# Sequential substitutions in a nanobody against a phage YtkA-like domain

## The starting design and how it sits

The target is a YtkA-like domain-containing protein from Cellulophaga phage phiST, possibly a single domain of it. The binder is a nanobody (VHH). Its structures and all the effects on binding described here come from computational prediction; none has been measured at the bench.

Target sequence: MRKLILILSFLFISVGFDEVQDIQFVTATIYHAEEDQCNQDPSTTAFMYEIDMNDPYSDRIIAVSRDLLQAFPNESRVKIEGTRYDGIYTVRDKMNGRWTNKIDILINSDMAQGKWYKVKITRID

Starting nanobody: QVQLVESGGGLVQAGGSLRLSCAASGSISNIIFMGWYRQAPGKQRELVAAISGDGRTIYADSVKGRFTISRDNAKNTVYLQMNSLKPGDTAVYYCNLYTDTGDGNVRYWGQGTQVTVSS

Modelled complex:
Amino acid sequence: MRKLILILSFLFISVGFDEVQDIQFVTATIYHAEEDQCNQDPSTTAFMYEIDMNDPYSDRIIAVSRDLLQAFPNESRVKIEGTRYDGIYTVRDKMNGRWTNKIDILINSDMAQGKWYKVKITRID
Amino acid sequence: QVQLVESGGGLVQAGGSLRLSCAASGSISNIIFMGWYRQAPGKQRELVAAISGDGRTIYADSVKGRFTISRDNAKNTVYLQMNSLKPGDTAVYYCNLYTDTGDGNVRYWGQGTQVTVSS
Repeated sequence: MRKLILILSFLFISVGFDEVQDIQFVTATIYHAEEDQCNQDPSTTAFMYEIDMNDPYSDRIIAVSRDLLQAFPNESRVKIEGTRYDGIYTVRDKMNGRWTNKIDILINSDMAQGKWYKVKITRID
Repeated sequence: QVQLVESGGGLVQAGGSLRLSCAASGSISNIIFMGWYRQAPGKQRELVAAISGDGRTIYADSVKGRFTISRDNAKNTVYLQMNSLKPGDTAVYYCNLYTDTGDGNVRYWGQGTQVTVSS
């Protein structure tokens, strides 16, 4: 307990960001390109990437919550372990500001739904 | 509420130019991007150009080198300079604003402005 607190204090002060931010455990869900109920054109992600609307899953896109963007910025490559959809993905999208410690996997509308806890994500680029 | 008002459309000869403007008014949250989409009769709406809150730009391949998107942050206004216009650019052009309200991401659309390019 006390050693963890000291380590966390040094992480706030030290420049060792790269060592701590390679691996995180997050909540993962899925989303669809067609679920933007406010408007009729969900093809353009928050980072202005154009989704292949014929096969959105083929792009291997995830959205990340804003707290994860420092470790997993736009265009970073991320390995996901602990879901039905494990594999290598690219960050191309950003979740709205209410979410923390979460990723969303872009899948096709006919693919299985899911939500997973304590999912391991690793930056591999 | 947010309102988007487009202007600058019209009829122009092939090879000519037009400049579209879109003014956003109301309570505008964190801007993800502003942009222009177009829709020709019988076709799907397509992205033409977008500019992010931090100034990055993207363009459809069909307009690269001919169209330029820009933004005046003080006026919450986005512009589309359209040069070397072709008959295939004929469409209704829609302004789009994508925002992060904290409760959800929200897209707003203008009413559209007609651009007609005669050969």

In the modelled complex, the first two CDRs of the nanobody cover a target loop running from Thr44 to Met48. Ile32 rests on the target's Ala46, Phe33 on Thr44 and Met48, and Ser52 and Ile58 on Met48. Arg56 packs there too and hydrogen-bonds to the backbone of Phe47. CDR3 reaches a second, more basic region: Asp100 forms a salt bridge with the target's Arg66, while Asp103, Gly104 and Asn105 lie near Asn96 to Arg98. Arg107, with framework residues Tyr37 and Trp109, borders the target's Asn39 to Thr44. Each mutant below is built on the running best, which at first is this design.

## 1. F33L

The substitution replaces Phe33 in CDR1, whose ring packs on the target's Thr44 and Met48. Computed binding goes down sharply, and the running best is unchanged. The model finds no reliable placement for Leu33, so no new contacts can be read. Leucine is nonpolar but lacks an aromatic ring, which may be what this spot needs.

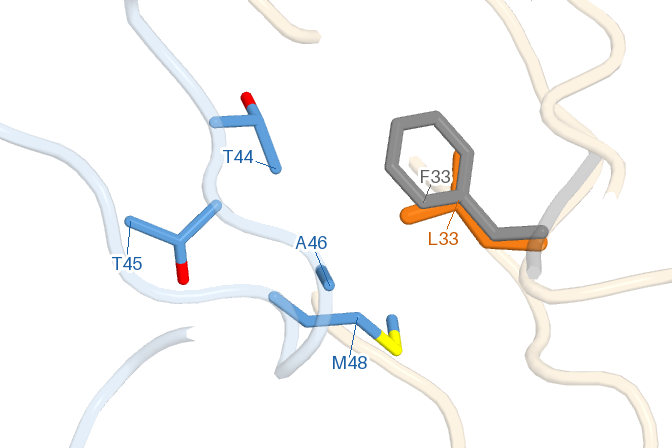
Close-up of F33L, with the old side chain in gray, the new one in orange and target residues, including Thr44 and Met48, in blue. Throughout, dashed lines are the polar contacts of just the one model drawn; only those that persist from model to model count as bonds in the text.

## 2. G104T

Gly104, in CDR3, only grazes the target's Asn96. Its replacement by threonine is computed to be favorable, and the mutant becomes the running best. Thr104 itself makes only slight contact with the target's Asn96, Gly97 and Arg98. The clearer changes are nearby: Asp100 adds a salt bridge with Lys94, and Asp103 adds a backbone-to-backbone hydrogen bond with Gly97, although Asp100 loses its bond to the Gly97 backbone. Threonine is less flexible than glycine, so a steadier loop is a plausible reason.

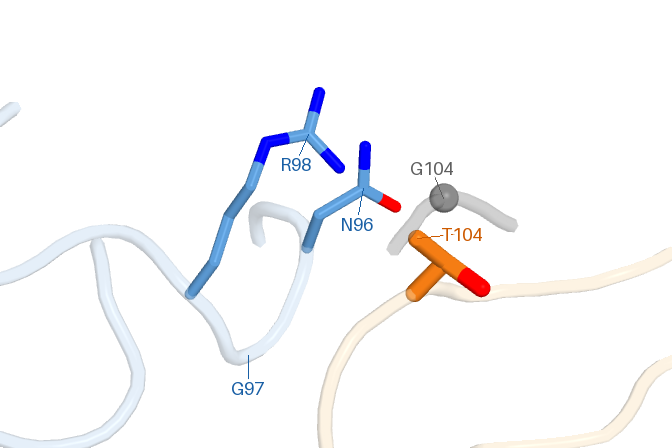
Close-up of G104T, with the target's Asn96, Gly97 and Arg98.

## 3. N105T and R107Y

Two CDR3 residues change together. In the running best, the backbone of Asn105 hydrogen-bonds to the target's Asn96. Arg107 forms a salt bridge with Asp41, packs on Pro42 and hydrogen-bonds to the backbone of Thr44. The pair is predicted to destabilize the complex, and it is not kept. Thr105 now bonds to the backbone of the target's Cys38, while Tyr107 lies against Asn39, Gln40 and Asp41. The loss of arginine's polar contacts is a likely cost, but the share due to N105T is unknown.

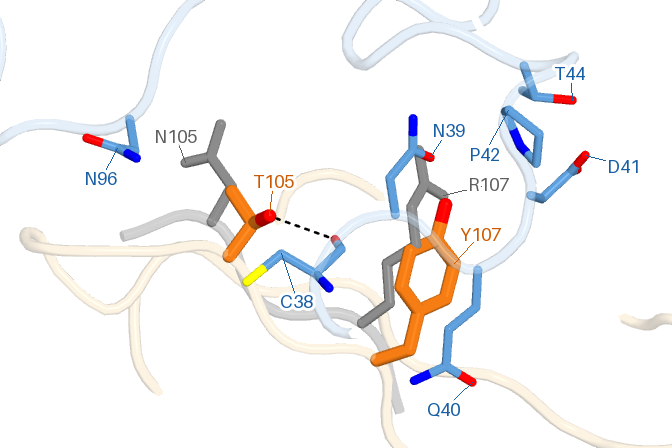
Close-up of N105T and R107Y, with target residues including Cys38, Asp41, Thr44 and Asn96.

## 4. I58W and D103T

Ile58, in CDR2, packs on the target's Met48. Asp103, in CDR3, pairs through its backbone with the backbones of Gly97 and Arg98. Together the substitutions are computed to be strongly unfavorable, so the running best stands. Neither new residue has a dependable modelled position. Tryptophan is much bulkier than isoleucine and may not fit over Met48, though the pair does not show which change does the harm.

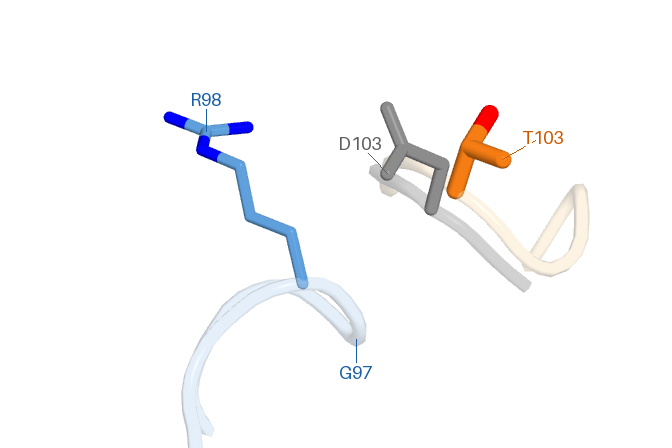
Close-up of D103T, the mutant laid onto the earlier design's pose, with the target's Gly97 and Arg98.

## 5. D103Y and R107I

This mutant alters Asp103, with its backbone pairing to the target's Gly97 and Arg98, and Arg107, with its polar contacts to Asp41 and Thr44. Computed binding goes down by a large margin, and the mutant is dropped. Tyr103 keeps a backbone hydrogen bond to Arg98 and packs against it, whereas Ile107 merely skims the Cys38 to Asp41 stretch. Isoleucine cannot make arginine's polar contacts, which probably contributes; the effect of D103Y is not separated.

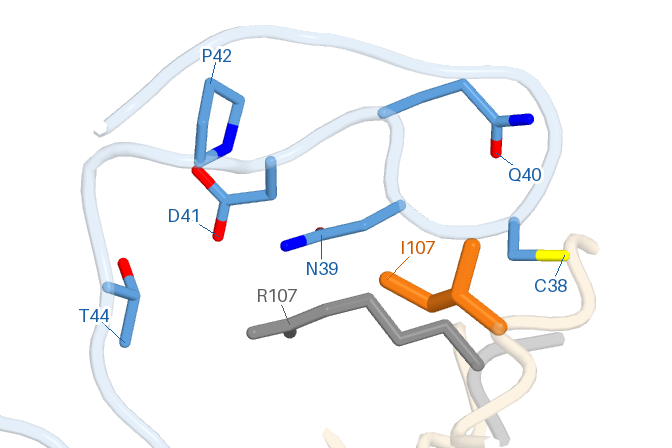
Close-up of R107I, with target residues including Gln40, Asp41, Pro42 and Thr44.

## 6. R56L, I58T and D103N

Two CDR2 residues and one in CDR3 change. Arg56 hydrogen-bonds to the backbone of the target's Phe47 and packs on Met48, Ile58 also packs on Met48, and Asp103 bonds through its backbone to Gly97 and Arg98. The triple mutant is predicted to destabilize the complex severely, and the running best remains. The nanobody shifts on the target. Leu56 hardly meets Met48, Thr58 still packs there, and Asn103 makes backbone hydrogen bonds to Asn96 and Arg98. Leucine cannot replace arginine's hydrogen bond, one likely loss among three untested separately.

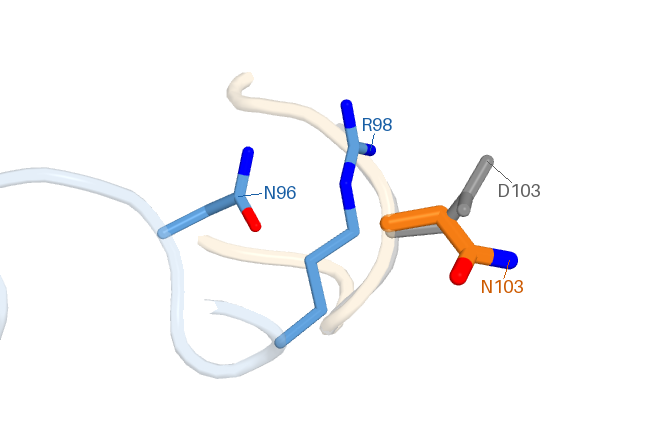
Close-up of D103N, the old binder laid onto the new pose, with the target's Asn96 and Arg98.

## 7. D100E and T104E

Both substitutions fall in CDR3. Asp100 forms salt bridges with the target's Arg66 and Lys94, and Thr104 lightly touches Asn96, Gly97 and Arg98. Computed binding goes up, and this mutant is the new running best. Glu100 keeps the Arg66 salt bridge and gains a hydrogen bond to the Gly97 backbone, but gives up Lys94. Glu104 bonds to Asn96 through its own backbone, and Asn105 now packs on and hydrogen-bonds to Asn96. Extra negative charge near a basic part of the target may help, although the pair cannot be divided.

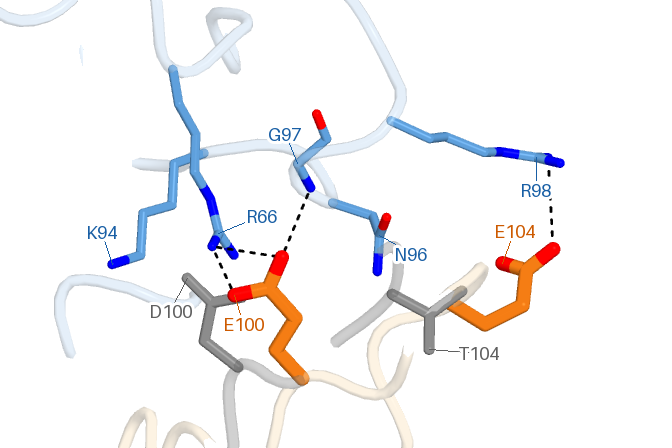
Close-up of D100E and T104E, with target residues Arg66, Lys94, Asn96, Gly97 and Arg98.

## 8. F33K and D103G

Phe33 still packs on the target's Thr44 and Met48, and Asp103 makes a backbone hydrogen bond to Arg98. Changing both is computed to be highly unfavorable, and the running best carries on. No trustworthy placement emerges for either new residue. Lysine swaps an aromatic ring for a charged, flexible chain, a poor match for packing on Met48, but D103G may also contribute.

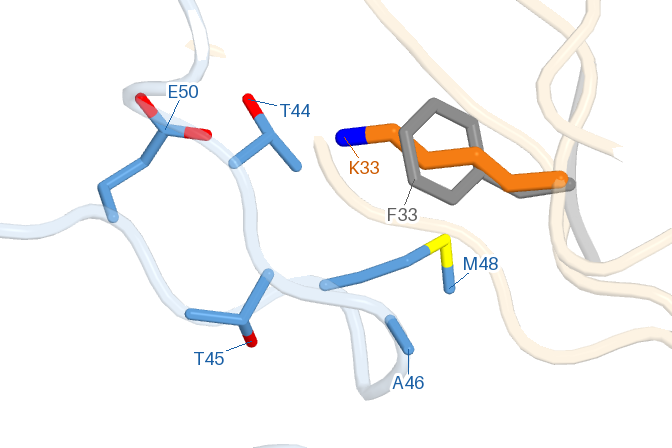
Close-up of F33K, the mutant laid onto the earlier design's pose, with target residues including Thr44 and Met48.

## 9. I51L, R56Q and Y98W

In CDR2, Ile51 brushes the target's Met48, and Arg56 packs on it while bonding to the Phe47 backbone. In CDR3, Tyr98 packs on Ala46. With all three replaced, the complex is predicted to be greatly destabilized, and the mutant is set aside. The pose moves. Leu51 has no lasting target contact, Gln56 only skims Met48, and Trp98 spreads over Asn39, Thr45 and Ala46. The missing hydrogen bond from residue 56 is a reasonable suspect, not an isolated cause.

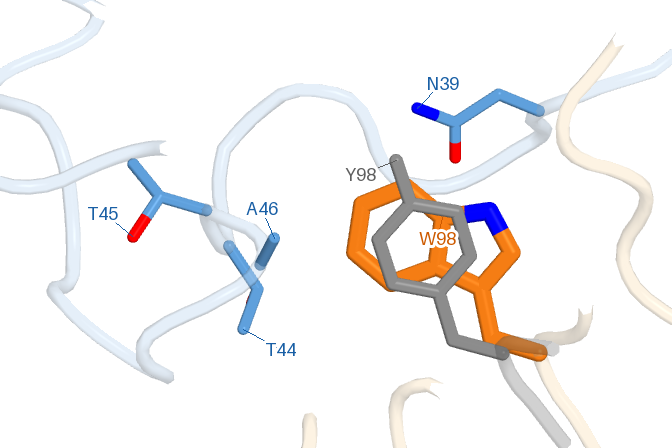
Close-up of Y98W, with the target's Asn39, Thr44, Thr45 and Ala46.

## 10. T99I, E100D and R107Q

Three CDR3 residues change. Thr99 has no lasting target contact. Glu100 holds the target's Arg66 and the Gly97 backbone, and Arg107 packs on Pro42 and hydrogen-bonds to the Thr44 backbone. The combination is predicted to stabilize the complex and becomes the running best. Asp100 again bridges both Arg66 and Lys94. Gln107 packs on Gln40 and Asp41, bonding to the Asp41 backbone through its side chain and to Gln40 through its backbone. Ile99 still touches nothing steadily. The regained Lys94 salt bridge and glutamine's polar contacts may both help, but their shares are unknown.

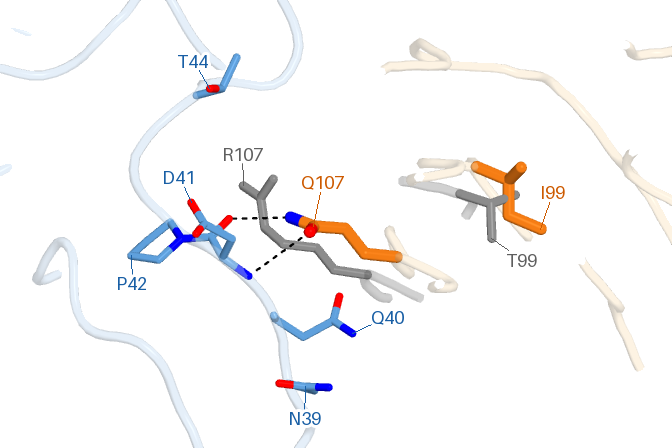
Close-up of T99I and R107Q, with target residues including Gln40, Asp41, Pro42 and Thr44.

## 11. D100E and V106K

Asp100 bridges the target's Arg66 and Lys94, while its CDR3 neighbor Val106 just grazes Gln40. Substituting both sends computed binding down steeply, so the running best holds. Glu100 keeps Arg66 and bonds to the Gly97 backbone but loses Lys94. Lys106 has only a glancing contact with Asn39. Losing one of two salt bridges could explain part of the drop; how much comes from V106K is unclear.

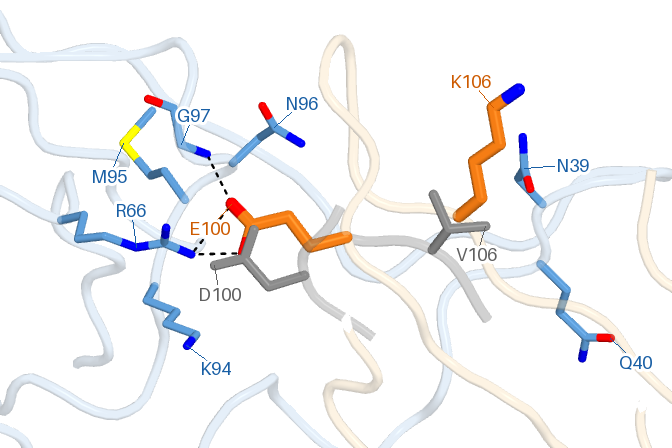
Close-up of D100E and V106K, with target residues including Asn39, Arg66, Lys94 and Gly97.

## 12. S52V and N105L

Ser52, in CDR2, packs on the target's Met48. Asn105, in CDR3, uses its side chain to hydrogen-bond to the backbones of Lys94 and Met95, and its own backbone to reach Asn96. The double mutant is computed to be markedly unfavorable and is not adopted. The prediction leaves both new residues without a reliable position. Leucine cannot form asparagine's side-chain hydrogen bonds, a probable cost, though S52V changes at the same time.

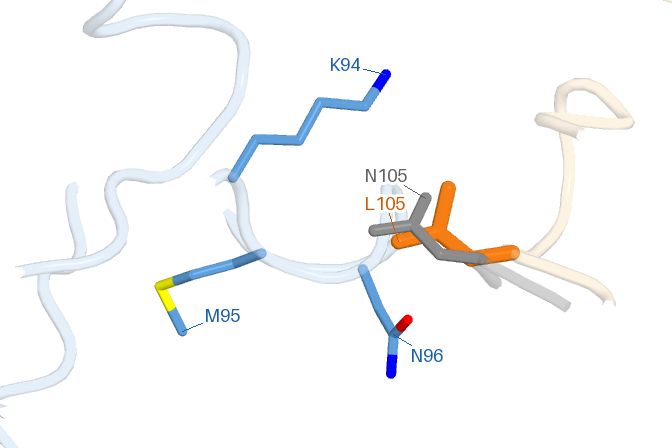
Close-up of N105L, the mutant laid onto the earlier design's pose, with the target's Lys94, Met95 and Asn96.

## 13. D100Q, D103Y and Q107M

All three residues lie in CDR3. Asp100 bridges the target's Arg66 and Lys94, Asp103 pairs by backbone with Gly97 and Arg98, and Gln107 contacts Gln40 and Asp41. Replacing them together is predicted to destabilize the complex strongly, leaving the running best in place. No new contact can be read with any assurance. Neutral glutamine cannot form the salt bridges of Asp100, which is a likely part of the loss.

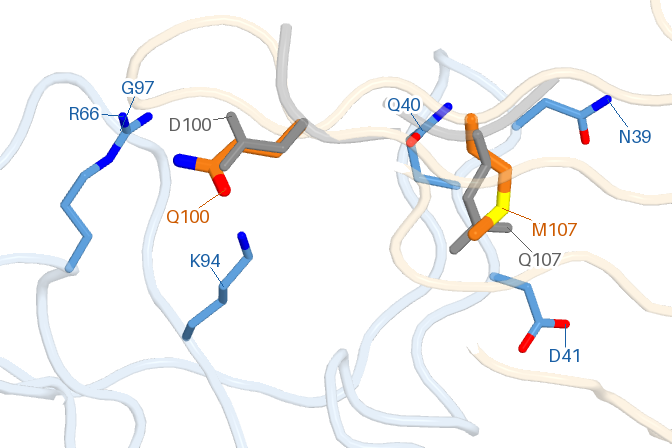
Close-up of D100Q and Q107M, the mutant laid onto the earlier design's pose, with target residues including Gln40, Asp41, Arg66 and Lys94.

## 14. G102N, N105Q and Q107Y

Gly102 makes a backbone hydrogen bond to the target's Arg66. Asn105 bonds to the backbones of Lys94 and Met95 and, through its own backbone, to Asn96; Gln107 engages Gln40 and Asp41. For this CDR3 trio, computed binding goes down heavily, and the running best persists. Asn102 touches Asn96 to Arg98 only lightly. Gln105 keeps the Lys94 bond but loses the one to Met95, while Tyr107 packs on Gln40 and bonds to the backbones of Asp41 and Thr44. The longer Gln105 side chain may suit this site less well, but the three effects are entangled.

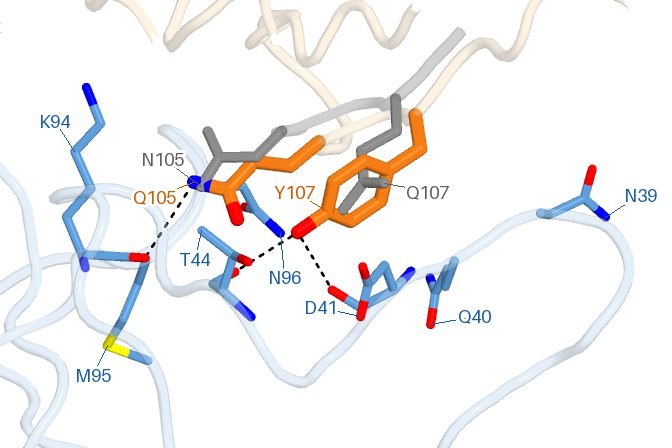
Close-up of N105Q and Q107Y, with target residues including Gln40, Asp41, Lys94 and Met95.

## 15. F33Y and D103I

Phe33 packs on the target's Thr44 and Met48, and Asp103 pairs by backbone with Gly97 and Arg98. The two substitutions together are computed to be favorable, giving a new running best. Tyr33 retains the same packing. Ile103 keeps the backbone pairing and adds another backbone hydrogen bond to Arg98. Elsewhere, Asn105 gains a bond to the Lys94 side chain, while Arg45 loses salt bridges with Glu35 and Asp41. Tyrosine preserves the aromatic ring, which fits the unchanged packing; the source of the gain is not isolated.

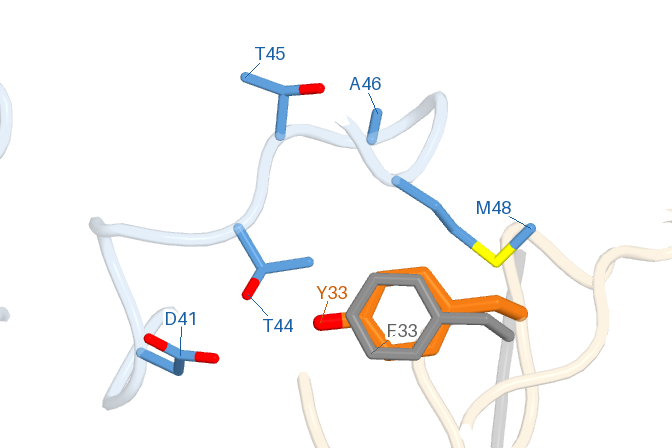
Close-up of F33Y, with target residues including Asp41, Thr44, Ala46 and Met48.

## 16. S52F

Ser52, small and polar, packs on the target's Met48 from CDR2. Its replacement by phenylalanine is predicted to destabilize the complex badly, and the running best does not change. Phe52 has no dependable modelled position. Since this is the only substitution, the loss belongs to it, and the likely reason is size: the large ring may not fit where serine does.

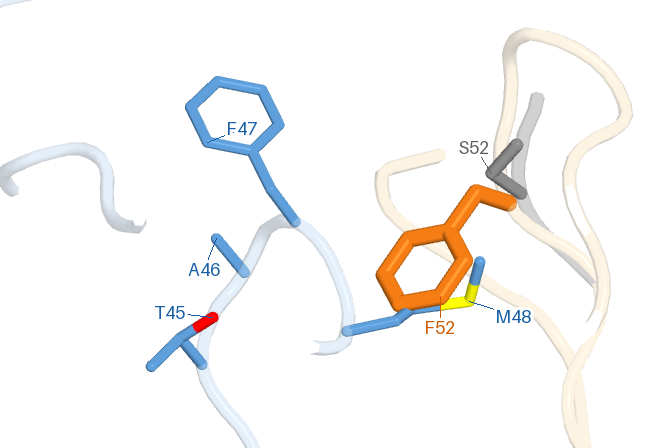
Close-up of S52F, the mutant laid onto the earlier design's pose, with the target's Thr45, Ala46, Phe47 and Met48.

## The overall best

The mutant that introduced F33Y and D103I is the best of the series, and its computed binding is far above that of the starting design. It differs from the start by F33Y, T99I, D103I, G104E and R107Q.

Final nanobody: QVQLVESGGGLVQAGGSLRLSCAASGSISNIIYMGWYRQAPGKQRELVAAISGDGRTIYADSVKGRFTISRDNAKNTVYLQMNSLKPGDTAVYYCNLYIDTGIENVQYWGQGTQVTVSS

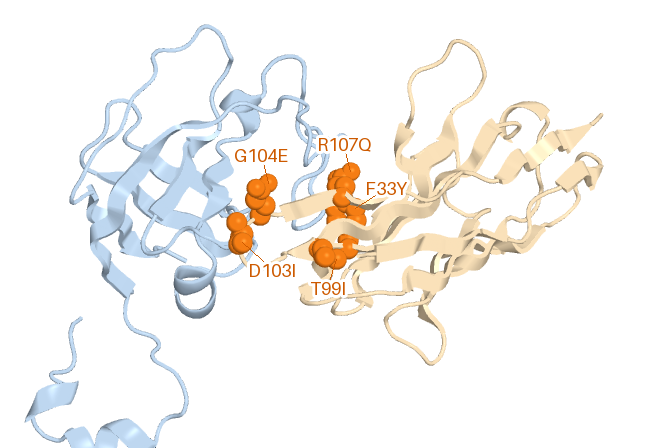
The whole final complex, with the target in pale blue, the binder in pale orange and the side chains that differ from the start as orange spheres.

## What this target wants from a binder

The predictions favor a binder that grips two regions at once. Over the target's Thr44 to Met48 loop, they favor an aromatic residue at position 33: leucine fails alone, lysine fails in a pair, and tyrosine appears in the best design. Position 52 should stay small, since phenylalanine alone is very costly and valine fails alongside another change. Arg56, which both packs and hydrogen-bonds, and Ile58 are best kept, although their replacements were tested only in combinations.

Toward the target's Arg66 and Lys94, position 100 calls for an acid. Aspartate reaches both basic residues in the best design; glutamate holds only Arg66 and has mixed results, always alongside other changes. Asn105 deserves to stay, as threonine, leucine and glutamine all occur in losing sets. Position 103 works mainly through its backbone, and isoleucine is the only replacement there found in a favorable mutant. At position 104, threonine improves on glycine, and glutamate belongs to a further gain.

Beside the target's Gln40 and Asp41, position 107 seems to suit a flexible polar side chain such as glutamine. Tyrosine, isoleucine and methionine there all accompany losses, though never alone. The things to avoid, then, are bulk against Met48, loss of the ring at position 33, and loss of the acid at position 100.